# A minibinder against an Asp23/Gls24 family protein

The surface this binder covers consists of an exposed β-strand, the helix beside it and the loop leading into that helix. It belongs to an Asp23/Gls24 family envelope stress response protein from Micrococcales.

Target sequence: MSVAQTDGPTTVAGATVVEARALHRLALGIVRDAARVGIDDVSVQLADRRGDLRVSVEVPVVLSRQGTDPVSARADAVRDAVVQGMRDLAARHVGAVDVRFAGVRRETERRVA

Starting minibinder, 85 residues: MRLAWLLAERLEEPAPTPRFSGDGDWSVELEADGELLARVERRGDRYTLSLFDDGELLVEFRFDSDEVARAYFEQIDRAFERAVQ

This is the structural model for those sequences.
Amino acid sequence: MSVAQTDGPTTVAGATVVEARALHRLALGIVRDAARVGIDDVSVQLADRRGDLRVSVEVPVVLSRQGTDPVSARADAVRDAVVQGMRDLAARHVGAVDVRFAGVRRETERRVA
Amino acid sequence: MRLAWLLAERLEEPAPTPRFSGDGDWSVELEADGELLARVERRGDRYTLSLFDDGELLVEFRFDSDEVARAYFEQIDRAFERAVQ
Repeated sequence: MSVAQTDGPTTVAGATVVEARALHRLALGIVRDAARVGIDDVSVQLADRRGDLRVSVEVPVVLSRQGTDPVSARADAVRDAVVQGMRDLAARHVGAVDVRFAGVRRETERRVA
Repeated sequence: MRLAWLLAERLEEPAPTPRFSGDGDWSVELEADGELLARVERRGDRYTLSLFDDGELLVEFRFDSDEVARAYFEQIDRAFERAVQ
């Protein structure tokens, strides 16, 4: 019985669609928290290569007038959170994490709401 | 030579760098206005910093350690942050 529609992440052969969606949602939440951005600003793609996950992340760089961590430090935070979070919460090994910082925004526009 | 001069101008002293955990592959890309500017990556035991101009690879540096590659990327990161001010 087919129970799933693919939405967002591409269904991986040999995996259930439910597991793929759950992994994708987990990764989104991990990245959102680590990058401290809104969920609508996060894009994540997961690929499964013989049990190893490759996680591709796209988030903006948000600049603060109060000081901003370097992009390299932000990338480390995201990567560490993804590797540890997928291992601890989903029992999945992450073999690669690619982070793209796309777009620059100043926090004043984001915080006004 | 210009690129090396640019990097040298932005490098002061090695700064404390964020610590990487694990031995997995990774990459970090920096993009502005839809144009890729820089990438630092680890693939296996290779560490590479790539700089782009107009979407084309301009120069590629290979390093023995992620600490050195990250230090260069951090200098480019600071220059990028100033440029978008």

All structures and binding effects here are computed estimates, and confirming them would take experiments. Each step makes one or two mutations in the baseline, meaning the best design so far, and is compared with it. Mutations are always in the binder.

## The binder's second helix, sheet and nearby loop

Step 1 is D77->E, in the second helix. The variant's predicted affinity probably sinks below that of the starting design. Glutamate keeps the charge and adds a methylene, but neither design can be placed reliably on the target, so no contact explains the difference.

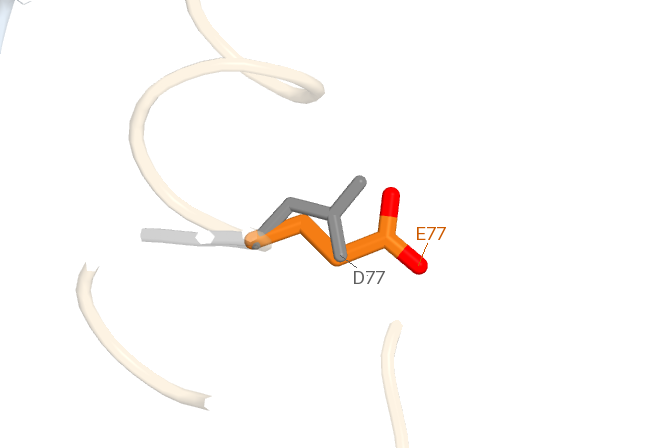
Close-up of D77->E, with the old side chain gray and the new one orange; target residues, blue in these close-ups, are too distant to appear here. The close-ups each come from a single predicted structure, whose polar contacts are dashed; some don't hold up in repeat predictions, and the text doesn't count them.

Step 2 puts R19->Y into a loop. Computed binding strength seems about level with the baseline. Trading a positive charge for an aromatic ring leaves the binder's position just as uncertain, and arginine stays.

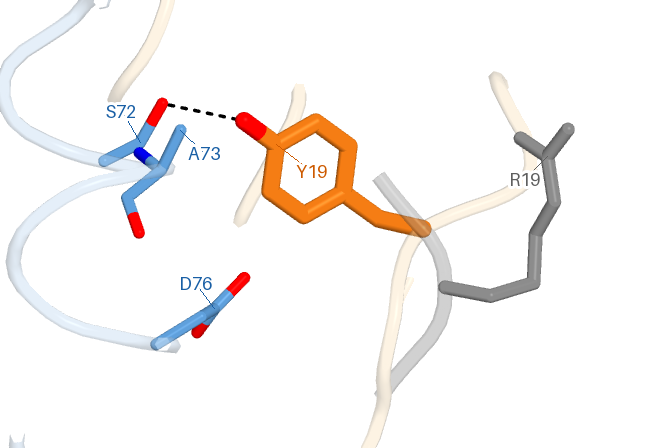
R19->Y, shown with target S72, A73 and D76.

Step 3 combines S27->K and E31->I on the first strand. The short version of the prediction: likely worse binding. Both mutations make the strand more positive, but without a settled complex we cannot say whether charge is the reason.

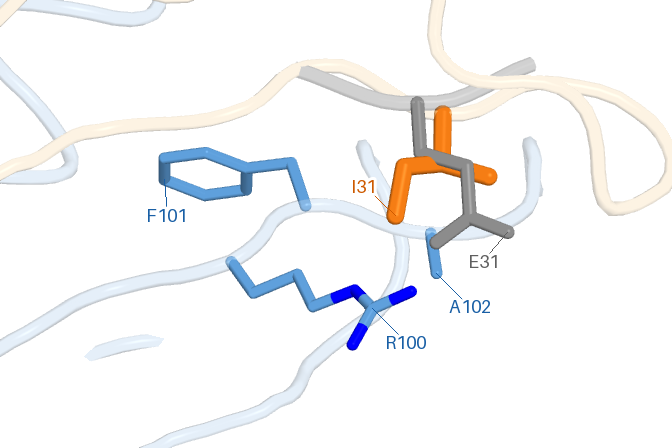
E31->I, with target R100, F101 and A102.

Step 4 is R70->Y, in the second helix. Against the baseline, it is predicted to make a poorer binder. A flexible cation gives way to a neutral ring, and there is again no dependable interface to interpret.

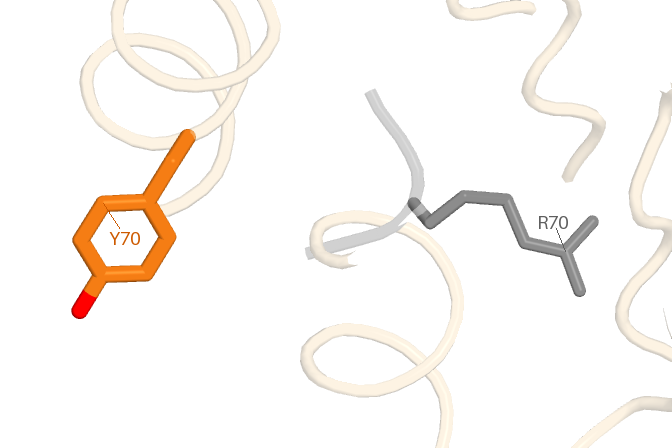
R70->Y, with no target residue near enough to draw.

Step 5 pairs S27->K with R43->L on the second strand. When these enter the baseline, modelled binding declines. The docking remains unresolved. Both variants carrying K27 fare worse, although each has another mutation that could be responsible.

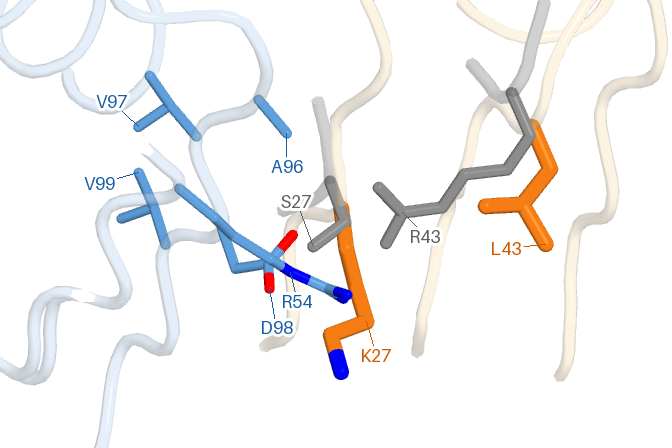
S27->K and R43->L, with target R54 and A96 through V99.

Step 6 makes V28->A and R43->W. This variant's computed affinity probably falls below the baseline. One side chain in the sheet shrinks while another becomes a large aromatic, and no clear binding mode emerges. The starting design is still the baseline.

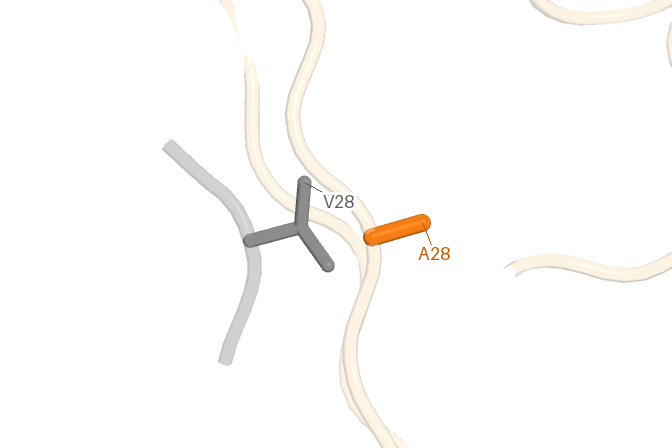
V28->A, with no target residue within drawing distance.

Step 7 is E81->R, near the end of the second helix. Predicted binding strength seems higher than for the baseline. The binder now takes up a defined position, in which R81 grazes the target loop at T68, D69 and P70. Replacing a negative charge with a positive one near target D69 plausibly makes that approach easier, though so light a contact is thin evidence for a mechanism. R81 is carried forward.

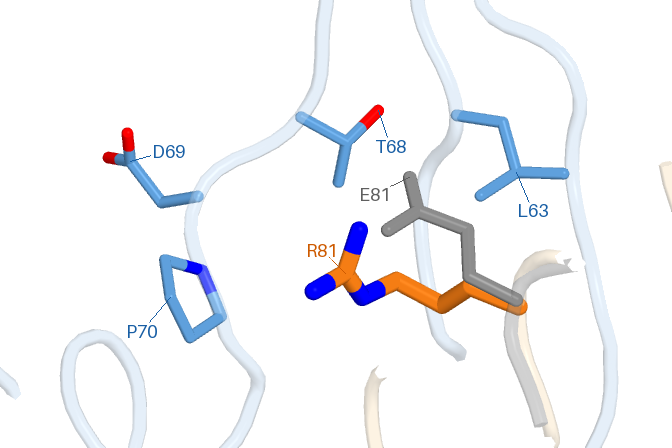
E81->R, with target L63, T68, D69 and P70.

## The paired strands and their surroundings

Step 8 brings W26->Q and V28->M to the first strand. In short, the prediction is for much worse binding. In the baseline, binder W26 rests against target R79, and binder V28 against target A75 and F101. The variant loses its defined placement. Glutamine lacks the broad ring that suits an arginine neighbour, and methionine is longer and less strand-favouring than valine, so either mutation could be the cause.

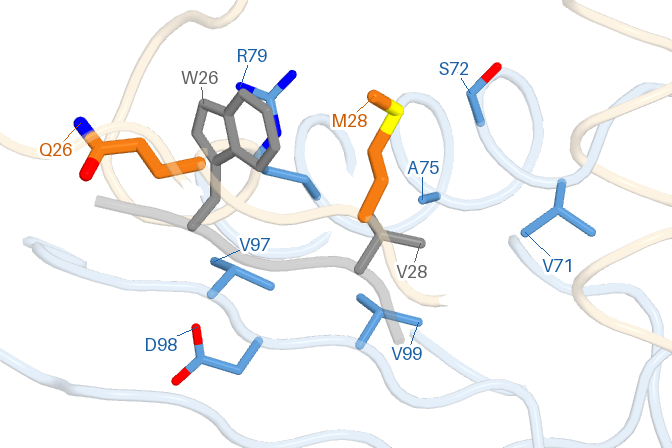
W26->Q and V28->M, with target residues including A75, R79 and V99.

Step 9 introduces A15->N in a loop and Y47->F on the third strand. Against the baseline, the pair is predicted to give a far better binder. Neither position makes a lasting contact with the target, before or after. Elsewhere, binder E74 now lies against target P70. An indirect effect on the binder's shape or seating is possible, but the contacts hardly explain so large a gain, and neither mutation can be credited alone. Both join R81 in the baseline.

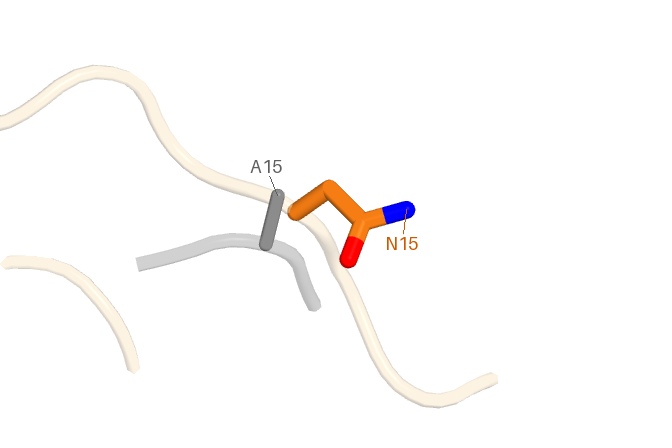
A15->N, with no target residue close enough to show.

Step 10 makes L30->Y on the first strand and R70->S in the second helix. With these in place, modelled binding declines sharply. Binder L30 only brushes target V61 and F101, while binder R70 forms a salt bridge with target D76, despite the like charge of target R79 nearby. The variant cannot be docked with confidence. Serine cannot replace that salt bridge, and tyrosine may crowd the leucine's site.

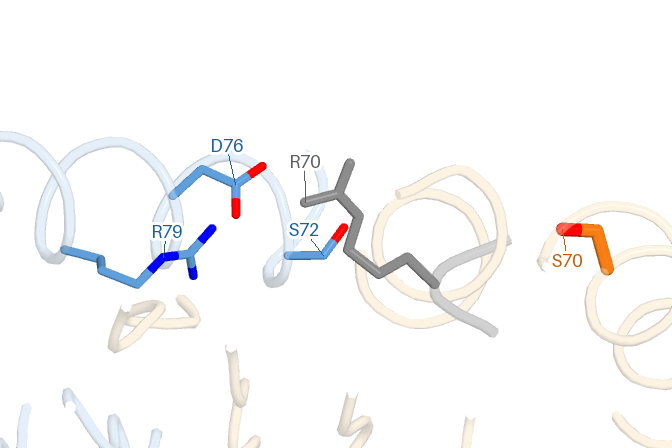
R70->S, with target S72, D76 and R79.

Step 11 swaps two aspartates for aromatics, D25->W and D77->F. The variant's predicted affinity probably drops far below the baseline. Binder D25 pairs its backbone with target G95 and V97 and sits against A96. Binder D77 nestles against target P70 and V71 and hydrogen bonds to the V71 backbone. No reliable complex survives the mutations. The start of a helix exposes backbone amides that suit a carboxylate, and phenylalanine cannot satisfy them, though the tryptophan may contribute too.

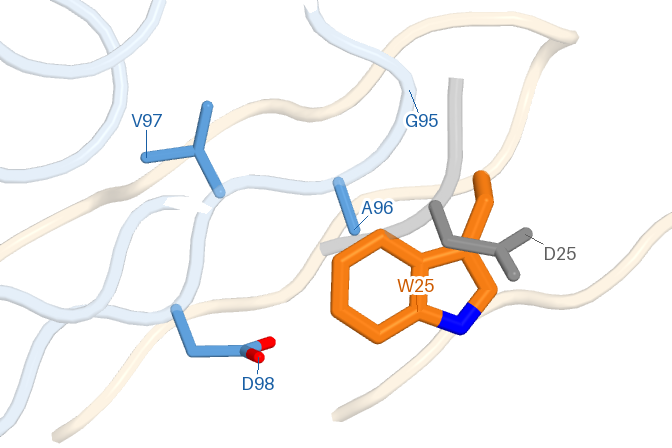
D25->W, with target G95 through D98.

Step 12 is D25->L alone. Computed binding strength seems far lower than for the baseline. The pairing with target G95 and V97 gives way to an uncertain placement. Leucine could in principle make the same backbone hydrogen bonds, so those contacts do not explain the loss. Perhaps aspartate helps shape the turn into the binder's first strand.

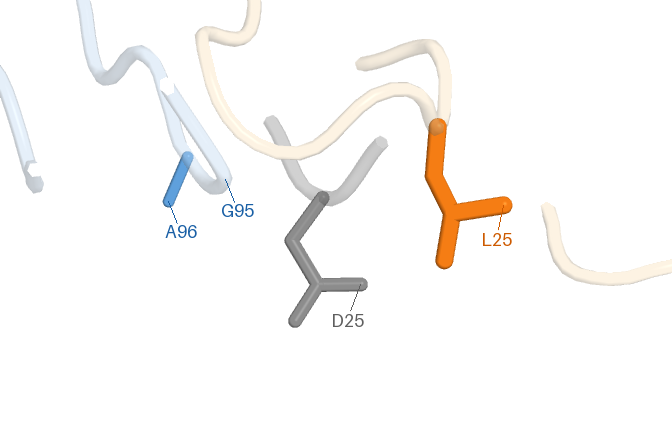
D25->L, with target G95 and A96.

Step 13 combines V28->Y and R43->E. The short version here is that much worse binding is expected. Binder V28 fits against target A75 and F101, and binder R43 forms a salt bridge with target D98 while lying near target R54. The variant has no well-defined seat. Tyrosine may be too large for the valine's space, and glutamate, although it might suit R54, would be expected to repel D98.

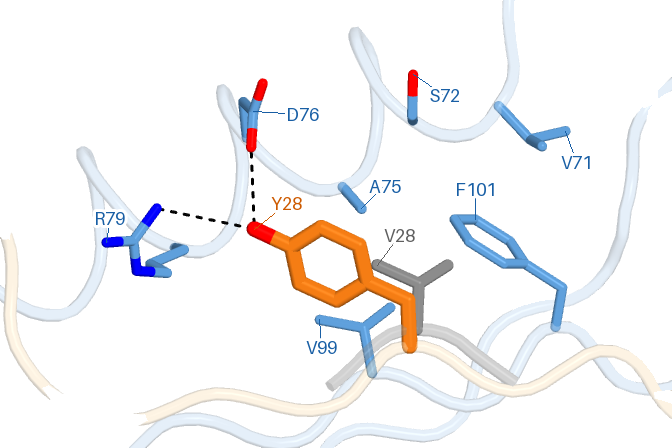
V28->Y, with target residues including S72, A75, V99 and F101.

Step 14 is S21->T, in the loop before the first strand. It is predicted to leave the binder about as good as the baseline. Serine only skims target R79, whereas with threonine the binder's backbone hydrogen bonds to it. An exposed hydrogen bond competes with water, which may be why this one brings no clear benefit. Serine stays.

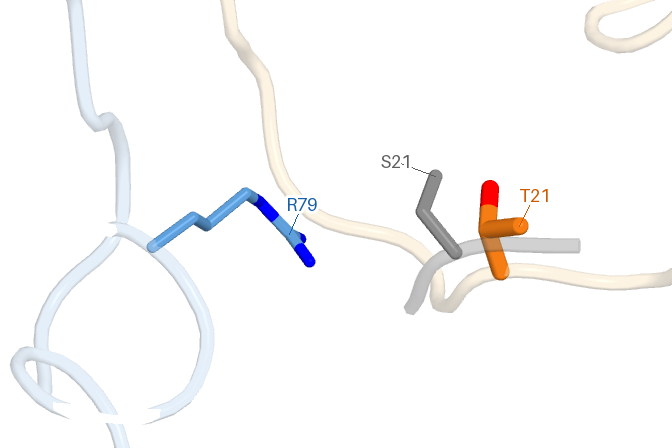
S21->T, with target R79.

Step 15 is S27->L. When it enters the baseline, modelled binding falls steeply. Binder S27 sits within the strand pairing, bonded backbone to backbone with target V97 and V99. It also lies against target D98 and hydrogen bonds to it through both backbone and side chain. With leucine, the docking becomes uncertain. The likely reading is that a small hydroxyl suits this spot, while a bulky hydrocarbon crowds the carboxylate and offers it no partner.

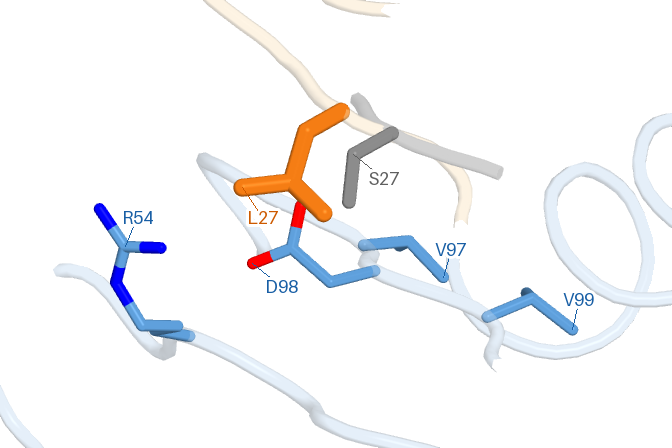
S27->L, with target R54, V97, D98 and V99.

## The start of the target helix and the adjoining strand

Step 16 tries D77->E on the current baseline. The variant's predicted affinity probably ends up lower. Like aspartate, glutamate touches target P70 and V71 and hydrogen bonds to the V71 backbone, so the contacts do not account for the result. The longer side chain may pay more in strain or lost freedom to make the same bond. The direction agrees with step 1.

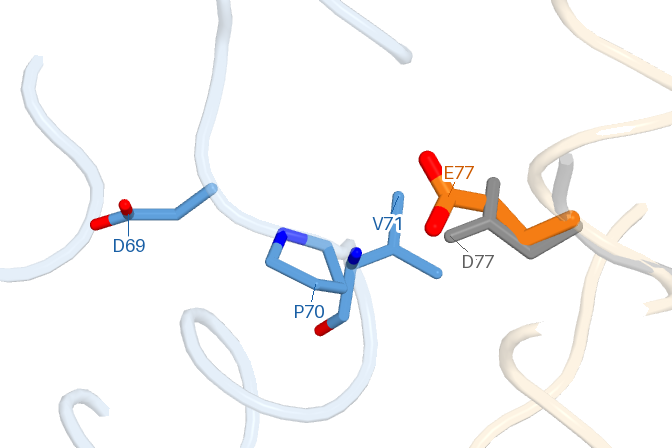
D77->E, with target D69, P70 and V71.

Step 17 pairs D25->Q with D77->V. Computed binding strength seems far below the baseline. The aspartates meet target G95 to V97 and target P70 and V71, respectively, and without them the binder has no trustworthy placement. Valine's side chain cannot hydrogen bond to the start of the helix. Glutamine remains polar but is longer and uncharged, and its share of the loss cannot be separated out.

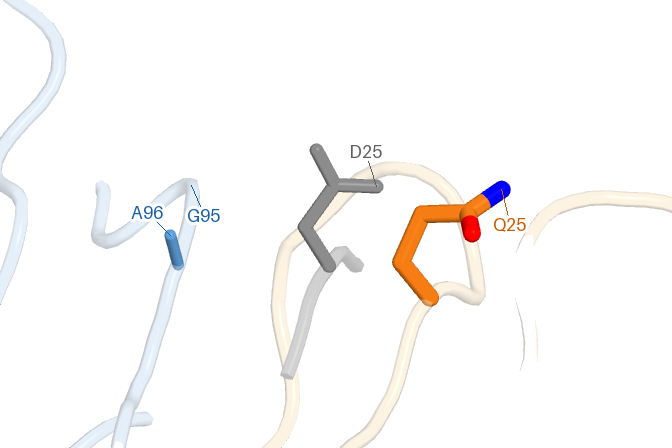
D25->Q, with target G95 and A96.

Step 18 makes G24->N, just before the first strand, and V28->I within it. In brief, the prediction is likely better binding. Glycine has only a glancing contact with target G95, whereas asparagine hydrogen bonds to the backbone of target V94. Isoleucine keeps valine's contacts with target A75 and F101 and also reaches S72, adding one carbon while preserving the β-branching that strands favour. Either or both could supply the gain, and both are carried forward.

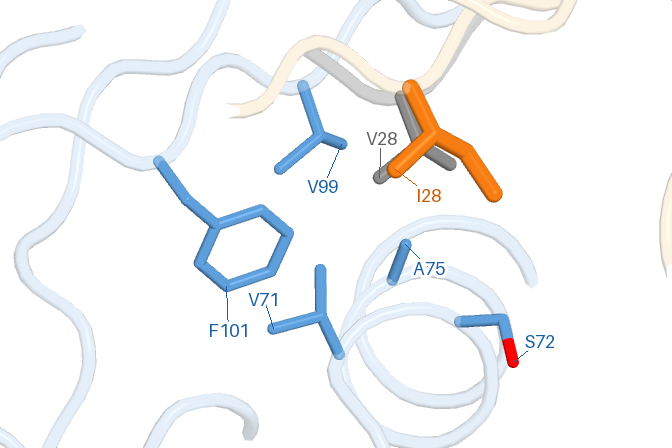
V28->I, with target V71, S72, A75, V99 and F101.

Step 19 combines E31->K with D77->E. Against the baseline, they are predicted to make a far poorer binder. Lysine keeps the backbone pairing with target F101 and the contact with A102, but the salt bridge to target R100 becomes a meeting of positive charges. Binder E77 still bonds to the backbone of target V71 but loses aspartate's bond to S72.

Further along the helix, binder R81 gives up its hydrogen bond to target T68 and leans on target L63, which binder V84 no longer touches. The charge reversal plausibly adds to the cost already seen for D77->E, and neither mutation is kept.

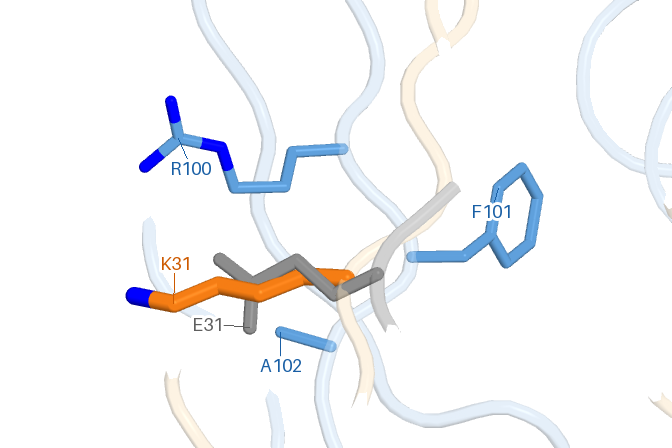
E31->K, with target R100, F101 and A102.

## The whole interface

The best design overall comes from step 18 and carries A15->N, G24->N, V28->I, Y47->F and E81->R. It is predicted to bind far better than the starting design, with a confidently modelled interface.

Final sequence: MRLAWLLAERLEEPNPTPRFSGDNDWSIELEADGELLARVERRGDRFTLSLFDDGELLVEFRFDSDEVARAYFEQIDRAFRRAVQ

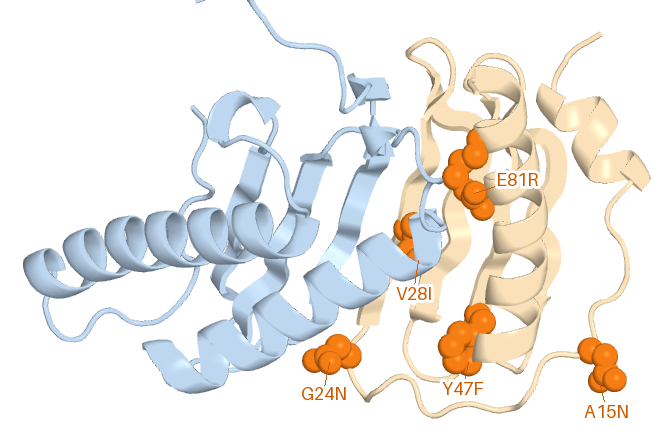
The final complex, with the target pale blue, the binder pale orange and the side chains that differ from the start shown as orange spheres.

The predictions favour a binder that extends the target's sheet, with binder residues 25, 27, 29 and 31 pairing along target G95 to F101. They prefer aspartate at binder position 25 and a small hydroxyl at 27, beside target D98. Binder E29 and E31 supply negative charge for target R100. On the strand's other face, binder W26 covers target R79, and a moderate, β-branched hydrophobe at 28 meets target A75 and F101. Binder I28 and N24 are favoured as a pair, as are N15 and F47 away from the interface.

The binder's second helix supplies the rest. Here the predictions favour a short carboxylate at 77 for the start of the target helix, and arginine over glutamate at 81 beside the target loop. Binder R70 pairs with target D76, while binder F73, F80 and V84 cover target V71, V61 and L63, although those hydrophobic positions are untested by mutation.

The clearest things to avoid in the binder, each predicted to weaken binding on its own, are leucine at 25 or 27, glutamate at 77 and, in the starting design, tyrosine at 70. Paired mutations also argue, less directly, against a large aromatic at 28, a hydrophobe at 77, and charge reversals opposite target R100 or D98.